# Mutating an antibody Fv against Spo0A

The target is the sporulation initiation factor Spo0A C-terminal domain-containing protein from Lachnospiraceae.

Target sequence: MVPLSGSDVSAQDIEQLLRTLGASPVYAGFTPAVTALQYVLADQQLLTSLTTRLYPKVAESCEIALPCVERNIRTMIAVIWEKNQFLFQIVVGYRMTARPSVGDFLASLSTFLMYHPAKDWPDYLR

Starting heavy (HC) and light (LC) chains, each numbered sequentially: VH: EVQLVESGGGLIQPGGSLRLSCVVSGFKSDTSPLSWIRQAPGKGLEWVSVIWGRGDTLYADSVKGRFTISRDSSQNTLYLQMNSLRAEDTAVYYCARLASGKSAWGQGTLVTVSS VL: DIQMTQSPSPLSASVGDRVTITCQASQDIYEQLNWYQQKPGKAPKLLIHDADSLQAGVPSRFSGSGSGTDFTFTISSLQPEDIATYYCQQGLIFPYTFGGGTKVEIK

Computed backbone of the complex, before any changes:
Amino acid sequence: MVPLSGSDVSAQDIEQLLRTLGASPVYAGFTPAVTALQYVLADQQLLTSLTTRLYPKVAESCEIALPCVERNIRTMIAVIWEKNQFLFQIVVGYRMTARPSVGDFLASLSTFLMYHPAKDWPDYLR
Amino acid sequence: EVQLVESGGGLIQPGGSLRLSCVVSGFKSDTSPLSWIRQAPGKGLEWVSVIWGRGDTLYADSVKGRFTISRDSSQNTLYLQMNSLRAEDTAVYYCARLASGKSAWGQGTLVTVSS
Amino acid sequence: DIQMTQSPSPLSASVGDRVTITCQASQDIYEQLNWYQQKPGKAPKLLIHDADSLQAGVPSRFSGSGSGTDFTFTISSLQPEDIATYYCQQGLIFPYTFGGGTKVEIK
């Protein structure tokens, strides 16, 4: 595991953020999203190679079919957007007129996680 | 090769208890959610319970409070403890990994609850 | 829980017929719908995942379509080895729930 610059982001921190946004382990996309964020936090260049590098790693780690990685995460994003789009926009720090793509979702949340240690999160994210 | 093998089924009287086992191979039992699914004779498939890799669990309302799903990661084995058994619990019990695009099922073990 | 309603319940058809089975979800499940085949005495076998994606080794006469709440499973030309019970199953959210099944028989 490669150390992250400036912070040590745990799987529990990632899971807590996703739960606060309205996701949970009962959704097929939850574990793939946590796993994807862990990979991206360890190697941000994976954000530029989703289909060729990131998704294959997630599929192998979660033992799901490769095409299902994006589909499962995309569907969970739809759920988050329907339940908590305003909180999501607060977390990412800008207004959005539409539901983010999987790539934008991962980029936005990985950026938040890298620059906001969990000990410093406001109470509504804990 | 992914394999799931159930055991522990049999004939039991109402009110009795049984523990089902599912030995998995070809993957670690704590990496993906594992489910018990049952099928009463001549009937459809009914999801019973799931355990996630971190140990969280969920149960069908029909078995909640009577059945307990658990895992022994060192033995790569899933369990279903069934208490207060009823005639309507009579079914073939399957152990399954219902992973997206990659389901895997055992061959099932029969539980018969009859006086 | 998401309820899955499957029809027809039993189905009789001749070899070579086009067979159609429908499945309706009680809420939007997007494309997260799987189709299983089960032969007597055997565990269910996944044929189609995510509404329309065939598993490796599944004959091309099997197909699926749909999204949202309404889904269709088709066998374009029924073969004797296709005699089985078919189940739809939603894969969006636990508990993963199944339709009641469609037993396909030869006339």

Every structure and binding effect described here is predicted by computation rather than measured.

## HC S100->D

Problem: HC S100 rests against target I64 and C68, hydrogen-bonds to N72 and pairs backbones with A65. Can aspartate take its place?

Solution: The mutation is predicted to be strongly deleterious, leaving no reliable binding mode. This snug site probably cannot accommodate a charge.

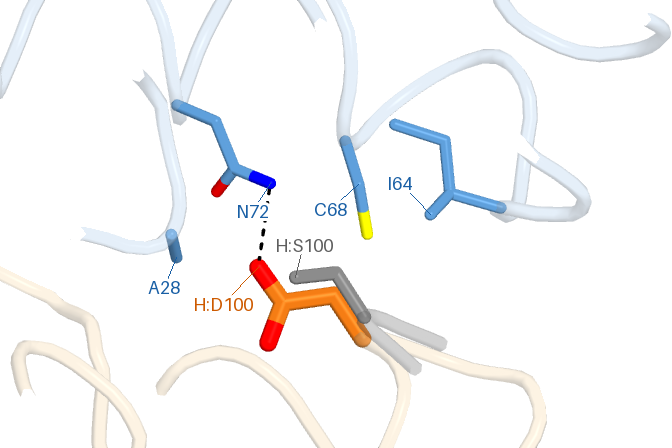
HC S100->D near target I64, C68 and N72, with the old side chain gray, the new one orange and target residues blue. Each close-up shows one of several predicted models, with close polar atoms joined by dashes; the text counts only contacts that most of the models share.

## HC R54->T + A99->S + G101->D

Problem: HC R54 forms a salt bridge with target E15 but lies near R19. HC A99 grazes target E63 and I64, and HC G101 grazes A65 and C68. What happens when all three change?

Solution: The mutant is expected to reduce affinity sharply, and its placement is uncertain. Losing the salt bridge or crowding position 101 could be responsible.

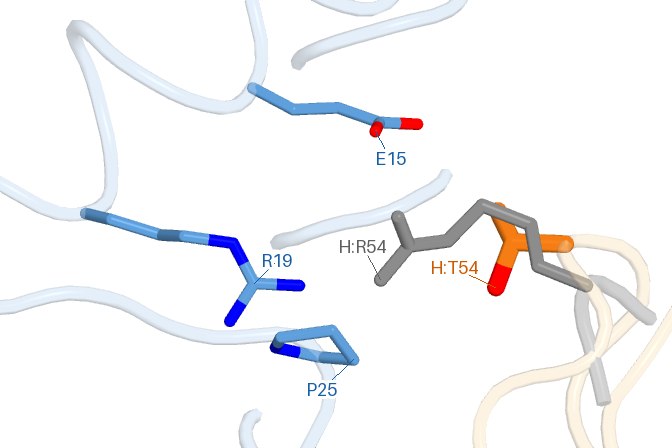
HC R54->T with target E15, R19 and P25.

## LC Y96->E

Problem: LC Y96 only brushes target A28. Is it free to change?

Solution: Glutamate is predicted to be highly deleterious, and no dependable complex emerges. So faint a contact cannot explain this; the ring may support the neighboring loops.

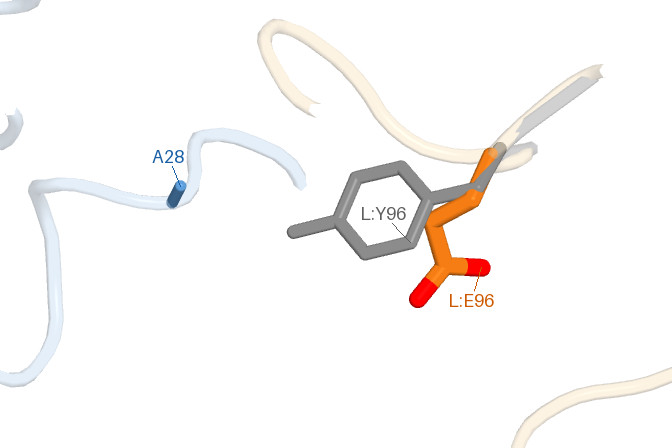
LC Y96->E, overlaid on the parent's pose, with target A28.

## HC F27->M + S32->A + S100->R

Problem: HC F27 and S32 lightly contact target E63 and C62, respectively, while HC S100 nestles against I64 and C68. How does this mutant fare?

Solution: A large drop in affinity is expected, with no trustworthy pose. Arginine may be too bulky for position 100, though its effect is not isolated.

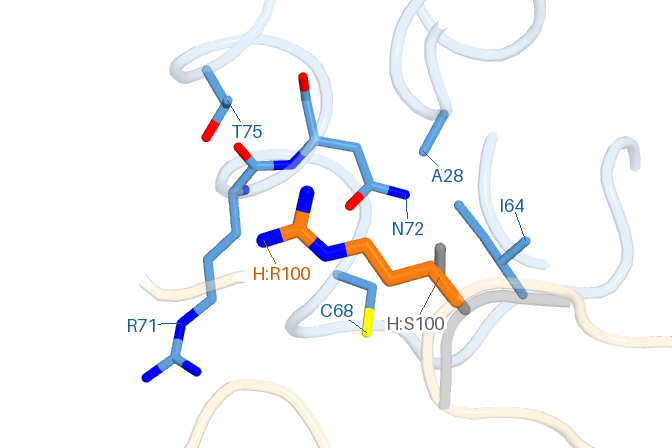
HC S100->R, overlaid on the parent's pose, near target I64, C68 and N72.

## HC T31->N + G101->N, LC L92->K

Problem: HC T31 skims target E63, HC G101 skims A65 and C68, and LC L92 shares a backbone hydrogen bond with target A28. Do larger polar residues suit these sites?

Solution: Together they are predicted to be severely deleterious. No convincing complex is modelled, and the cause could lie with any of them.

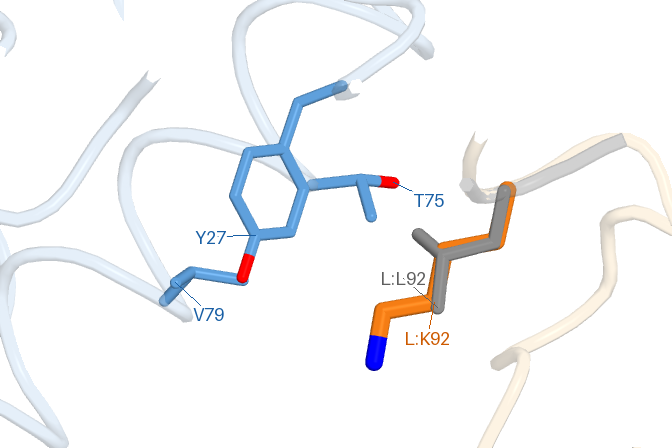
LC L92->K with target Y27, T75 and V79.

## HC G101->S

Problem: HC G101 sits at the edge of target A65 and C68. What does a small side chain do here?

Solution: Serine alone is expected to reduce affinity greatly, leaving the pose unresolved. The loop may need glycine's compactness or unusual backbone angles, consistent with both earlier mutants at this position.

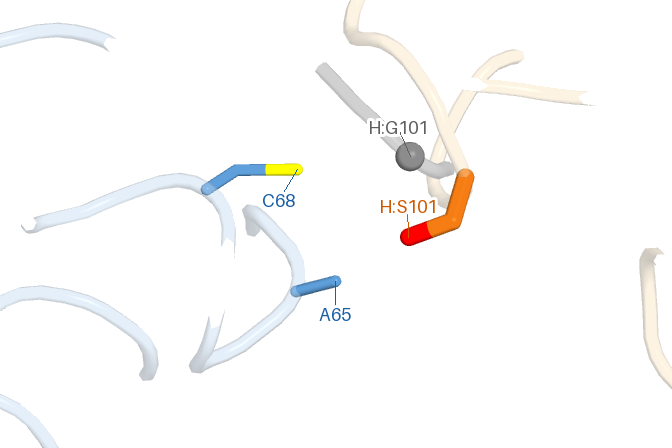
HC G101->S with target A65 and C68.

## HC S100->G, LC S53->T + G91->A

Problem: HC S100 engages the target through side chain and backbone, whereas LC S53 and G91 just reach target R71 and A28, respectively. What follows from these small changes?

Solution: The combination is predicted to be deleterious. LC T53 gains a hydrogen bond to target R71, and LC A91 still grazes A28. HC G100 keeps only its backbone bond to target A65, so the lost serine contacts probably outweigh the gain.

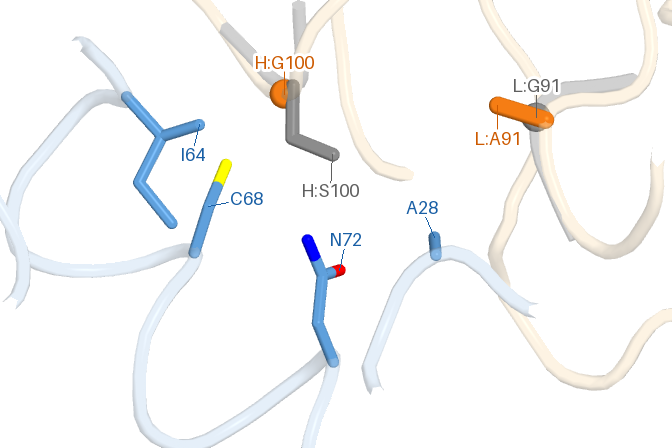
HC S100->G and LC G91->A with target A28, I64, C68 and N72.

## HC R97->H + A99->P, LC G91->E

Problem: HC R97 forms a salt bridge with target E63, HC A99 grazes E63 and I64, and LC G91 grazes A28. What is the net effect of replacing them?

Solution: This mutant is expected to enhance affinity and becomes the parent sequence. The salt bridge disappears, but HC P99 presses against target E63 and I64, and HC K28, S29 and K102 gain hydrogen bonds to E63. LC E91 adds no contact, HC W52 loses its hydrogen bond to target P25, and HC K102 leaves A65. Proline may both fill space and stiffen the loop, although no mutation can be credited separately.

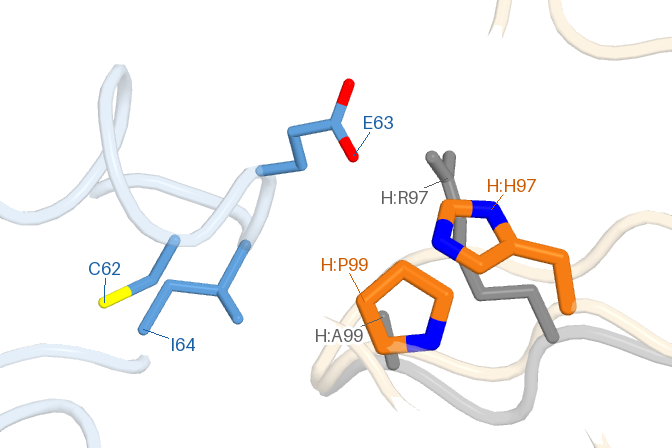
HC A99->P and R97->H with target C62, E63 and I64.

## HC L58->P, LC E31->D + L92->I

Problem: HC L58 brushes target V26, LC E31 brushes R71 and R74, and LC L92 lies against Y27. How does reshaping them affect binding?

Solution: The predicted effect is strongly deleterious. HC P58 meets target V26, LC I92 adds T75, and LC D31 skims R71 and T75, while HC S29 loses its bond to E63. These contacts hardly explain the decline; proline may strain its strand.

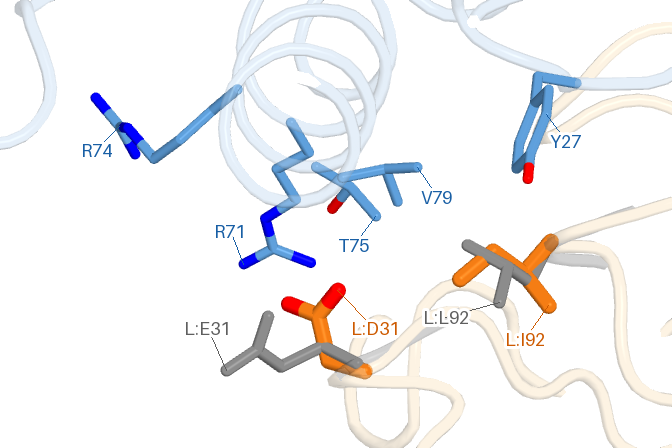
LC L92->I and E31->D with target Y27, R71, R74 and T75.

## HC R54->L, LC D50->R + D52->Y

Problem: HC R54 pairs with target E15. LC D50 contacts target R71, including through a backbone hydrogen bond, and LC D52 forms a salt bridge with it. Can these charges be changed?

Solution: Affinity is expected to fall steeply, and no reliable pose remains. The mutant removes both salt-bridging side chains and puts a positive charge beside target R71, likely causing repulsion.

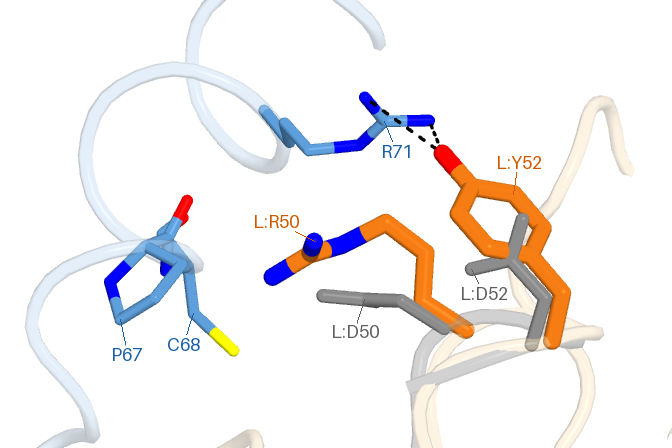
LC D50->R and D52->Y with target P67, C68 and R71.

## HC P99->Y, LC E91->D + Y96->L

Problem: HC P99 leans on target E63 and I64, LC E91 grazes A28, and LC Y96 grazes V26 through A28. What do these replacements bring?

Solution: They are predicted to be very deleterious, with no credible binding mode. Losing proline's rigidity or the LC Y96 ring could each contribute.

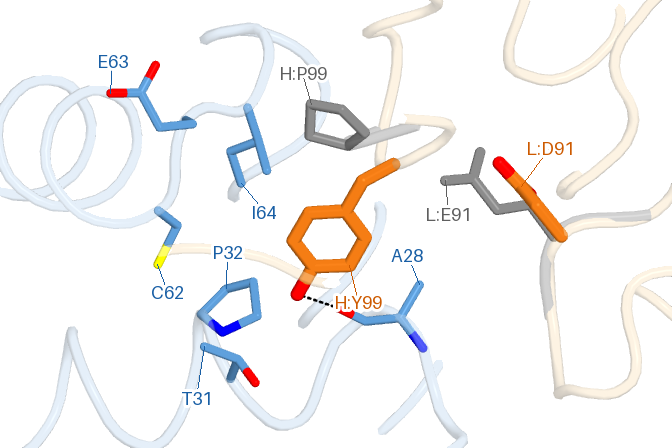
HC P99->Y and LC E91->D with target A28, E63 and I64.

## HC G26->F + S100->A, LC D52->N

Problem: HC G26 has no lasting target contact, HC S100 hydrogen-bonds to target N72, and LC D52 pairs with R71. How does this trio perform?

Solution: It is expected to reduce affinity. HC A100 retains its other contacts but loses target N72, and HC F26 finds no partner. LC N52 loses target R71, and LC D50's backbone bond to R71 also goes. The missing polar bonds are the likely cause.

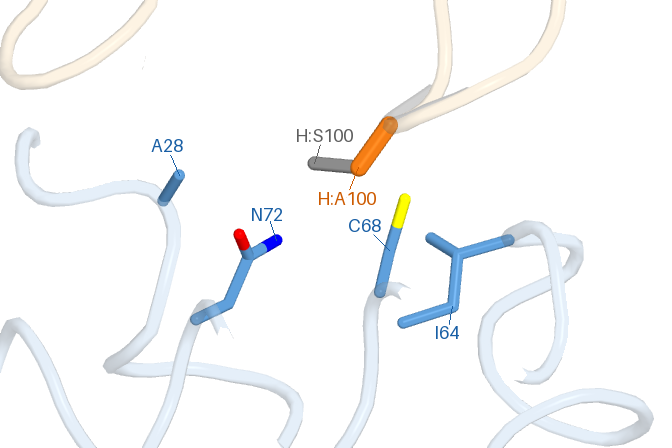
HC S100->A with target I64, C68 and N72.

## LC I93->T

Problem: LC I93 lies against target V26 and Y27. Will threonine, also branched, serve?

Solution: The mutation is predicted to be deleterious. Threonine reaches both residues, but framework LC H49 loses contact with target C68. A smaller, more polar side chain probably suits the hydrophobic patch less well.

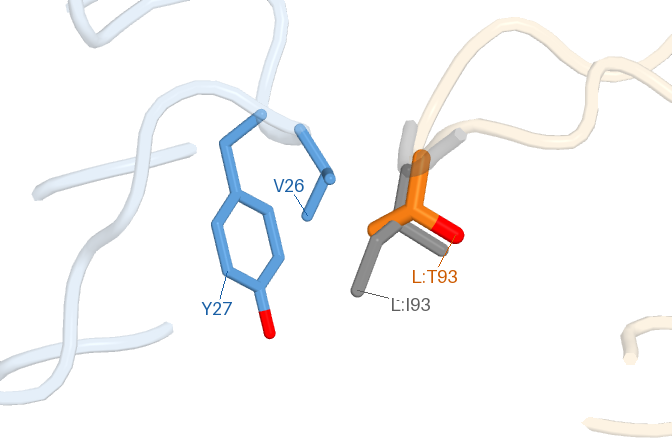
LC I93->T with target V26 and Y27.

## HC G26->N + F27->W + G101->L

Problem: HC G26 makes no stable target contact, HC F27 skims target E63, and HC G101 skims A65 and C68. What does added bulk achieve?

Solution: A major loss of affinity is expected, and the pose is undetermined. Replacing HC G101 may suffice to explain it, as the serine mutant suggests.

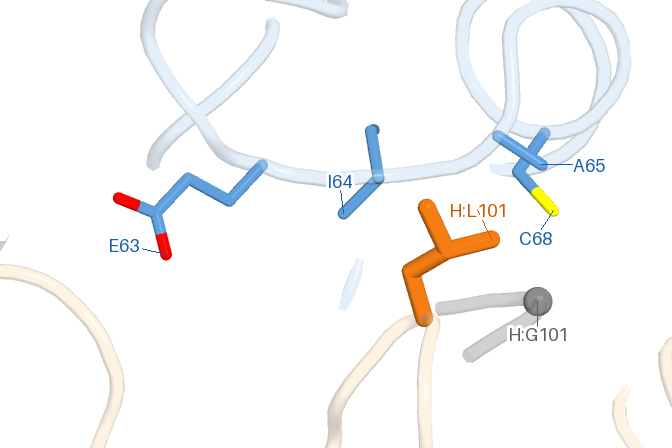
HC G101->L with target I64, A65 and C68.

## HC K28->R + S32->F, LC L92->V

Problem: HC K28 contacts target E63 and makes a backbone hydrogen bond to it, HC S32 brushes C62 and E63, and LC L92 rests on Y27. What is the result of changing them?

Solution: The mutant is predicted to be markedly deleterious. HC F32 meets target E63, but HC R28 disengages and HC S29 and K102 lose their bonds to E63. LC V92 trades target Y27 for T75, and HC L58 replaces W52 against V26. The new ring may push the interface out of alignment.

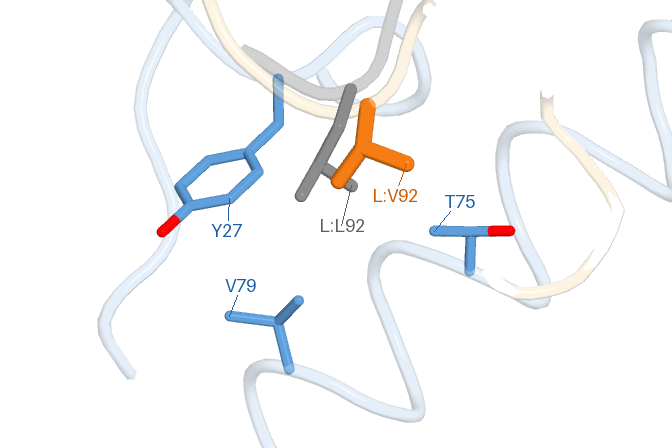
LC L92->V with target Y27, T75 and V79.

## LC Y96->R

Problem: LC Y96 lightly contacts target V26, Y27 and A28. How does a long, positive side chain compare?

Solution: Arginine is expected to reduce affinity, even though it hydrogen-bonds to the backbone of target V26. Together with the glutamate and leucine mutants, this suggests a structural role for the ring.

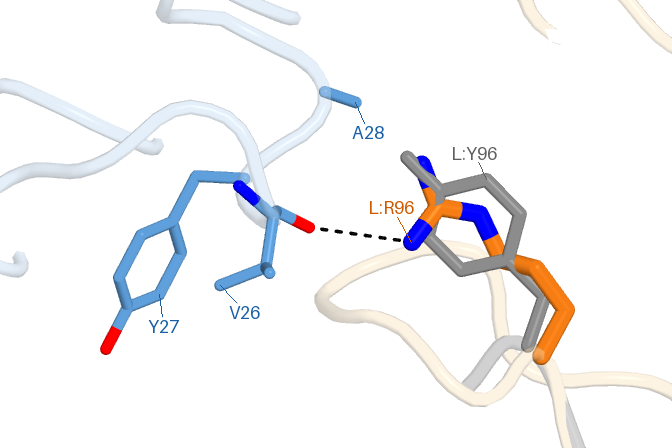
LC Y96->R with target V26, Y27 and A28.

## HC P33->E

Problem: HC P33 has no persistent contact with the target. Does mutating it matter?

Solution: The mutation is predicted to be strongly beneficial and is carried forward. HC E33 makes no steady contact either. HC K102 regains target A65, while HC S29 and K102 lose their hydrogen bonds to E63. The contacts do not explain the gain; removing proline may let the loop settle differently.

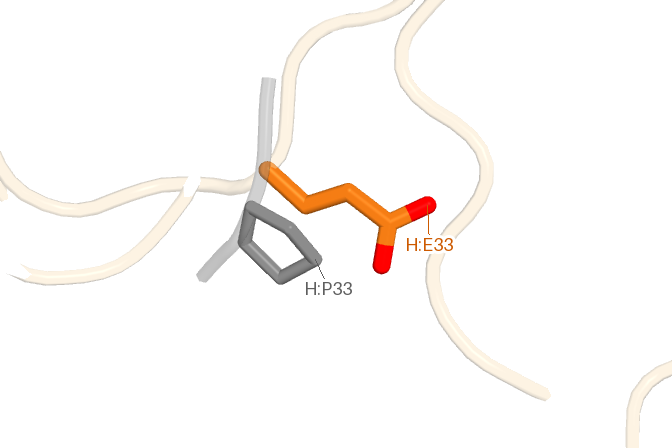
HC P33->E, with no target residue near enough to be drawn.

## What this target wants

The best design carries HC P33->E + R97->H + A99->P and LC G91->E. It has a confidently modelled interface and is expected to bind much better than the starting Fv.

Final sequence: VH: EVQLVESGGGLIQPGGSLRLSCVVSGFKSDTSELSWIRQAPGKGLEWVSVIWGRGDTLYADSVKGRFTISRDSSQNTLYLQMNSLRAEDTAVYYCAHLPSGKSAWGQGTLVTVSS VL: DIQMTQSPSPLSASVGDRVTITCQASQDIYEQLNWYQQKPGKAPKLLIHDADSLQAGVPSRFSGSGSGTDFTFTISSLQPEDIATYYCQQELIFPYTFGGGTKVEIK

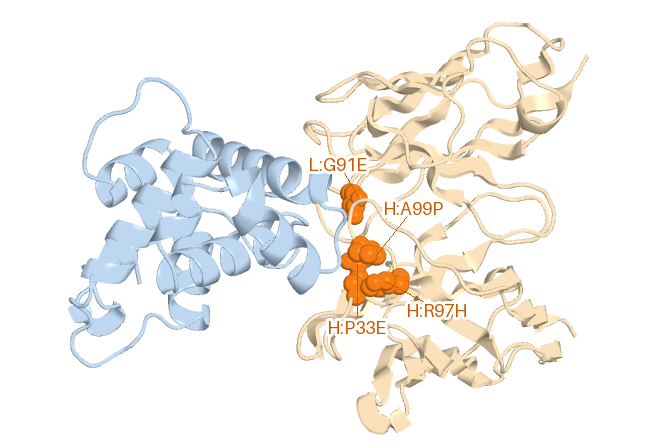
The final complex, with the target pale blue, the binder pale orange and mutated side chains as orange spheres.

Around target E63 through N72, the predictions favor a compact HC loop: proline at 99, serine at 100 for its fit and hydrogen bond, and glycine at 101. HC K102 covers target I64 and A65, and HC S32 hydrogen-bonds to E63. Away from direct contact, they prefer glutamate to proline at HC 33.

Along target P25 through A28, they favor hydrophobic side chains at HC W52 and LC L92, I93 and F94, with backbone hydrogen bonds from LC 92 and 94. On the target helix, R71 suits the acidic LC D50 and D52, while LC Y30 and Q32 hydrogen-bond to target E82 and N72, respectively.

The predictions argue against charge or bulk at HC 100, any side chain at HC 101, a polar residue at LC 93, positive charge facing target R71 and replacement of LC Y96.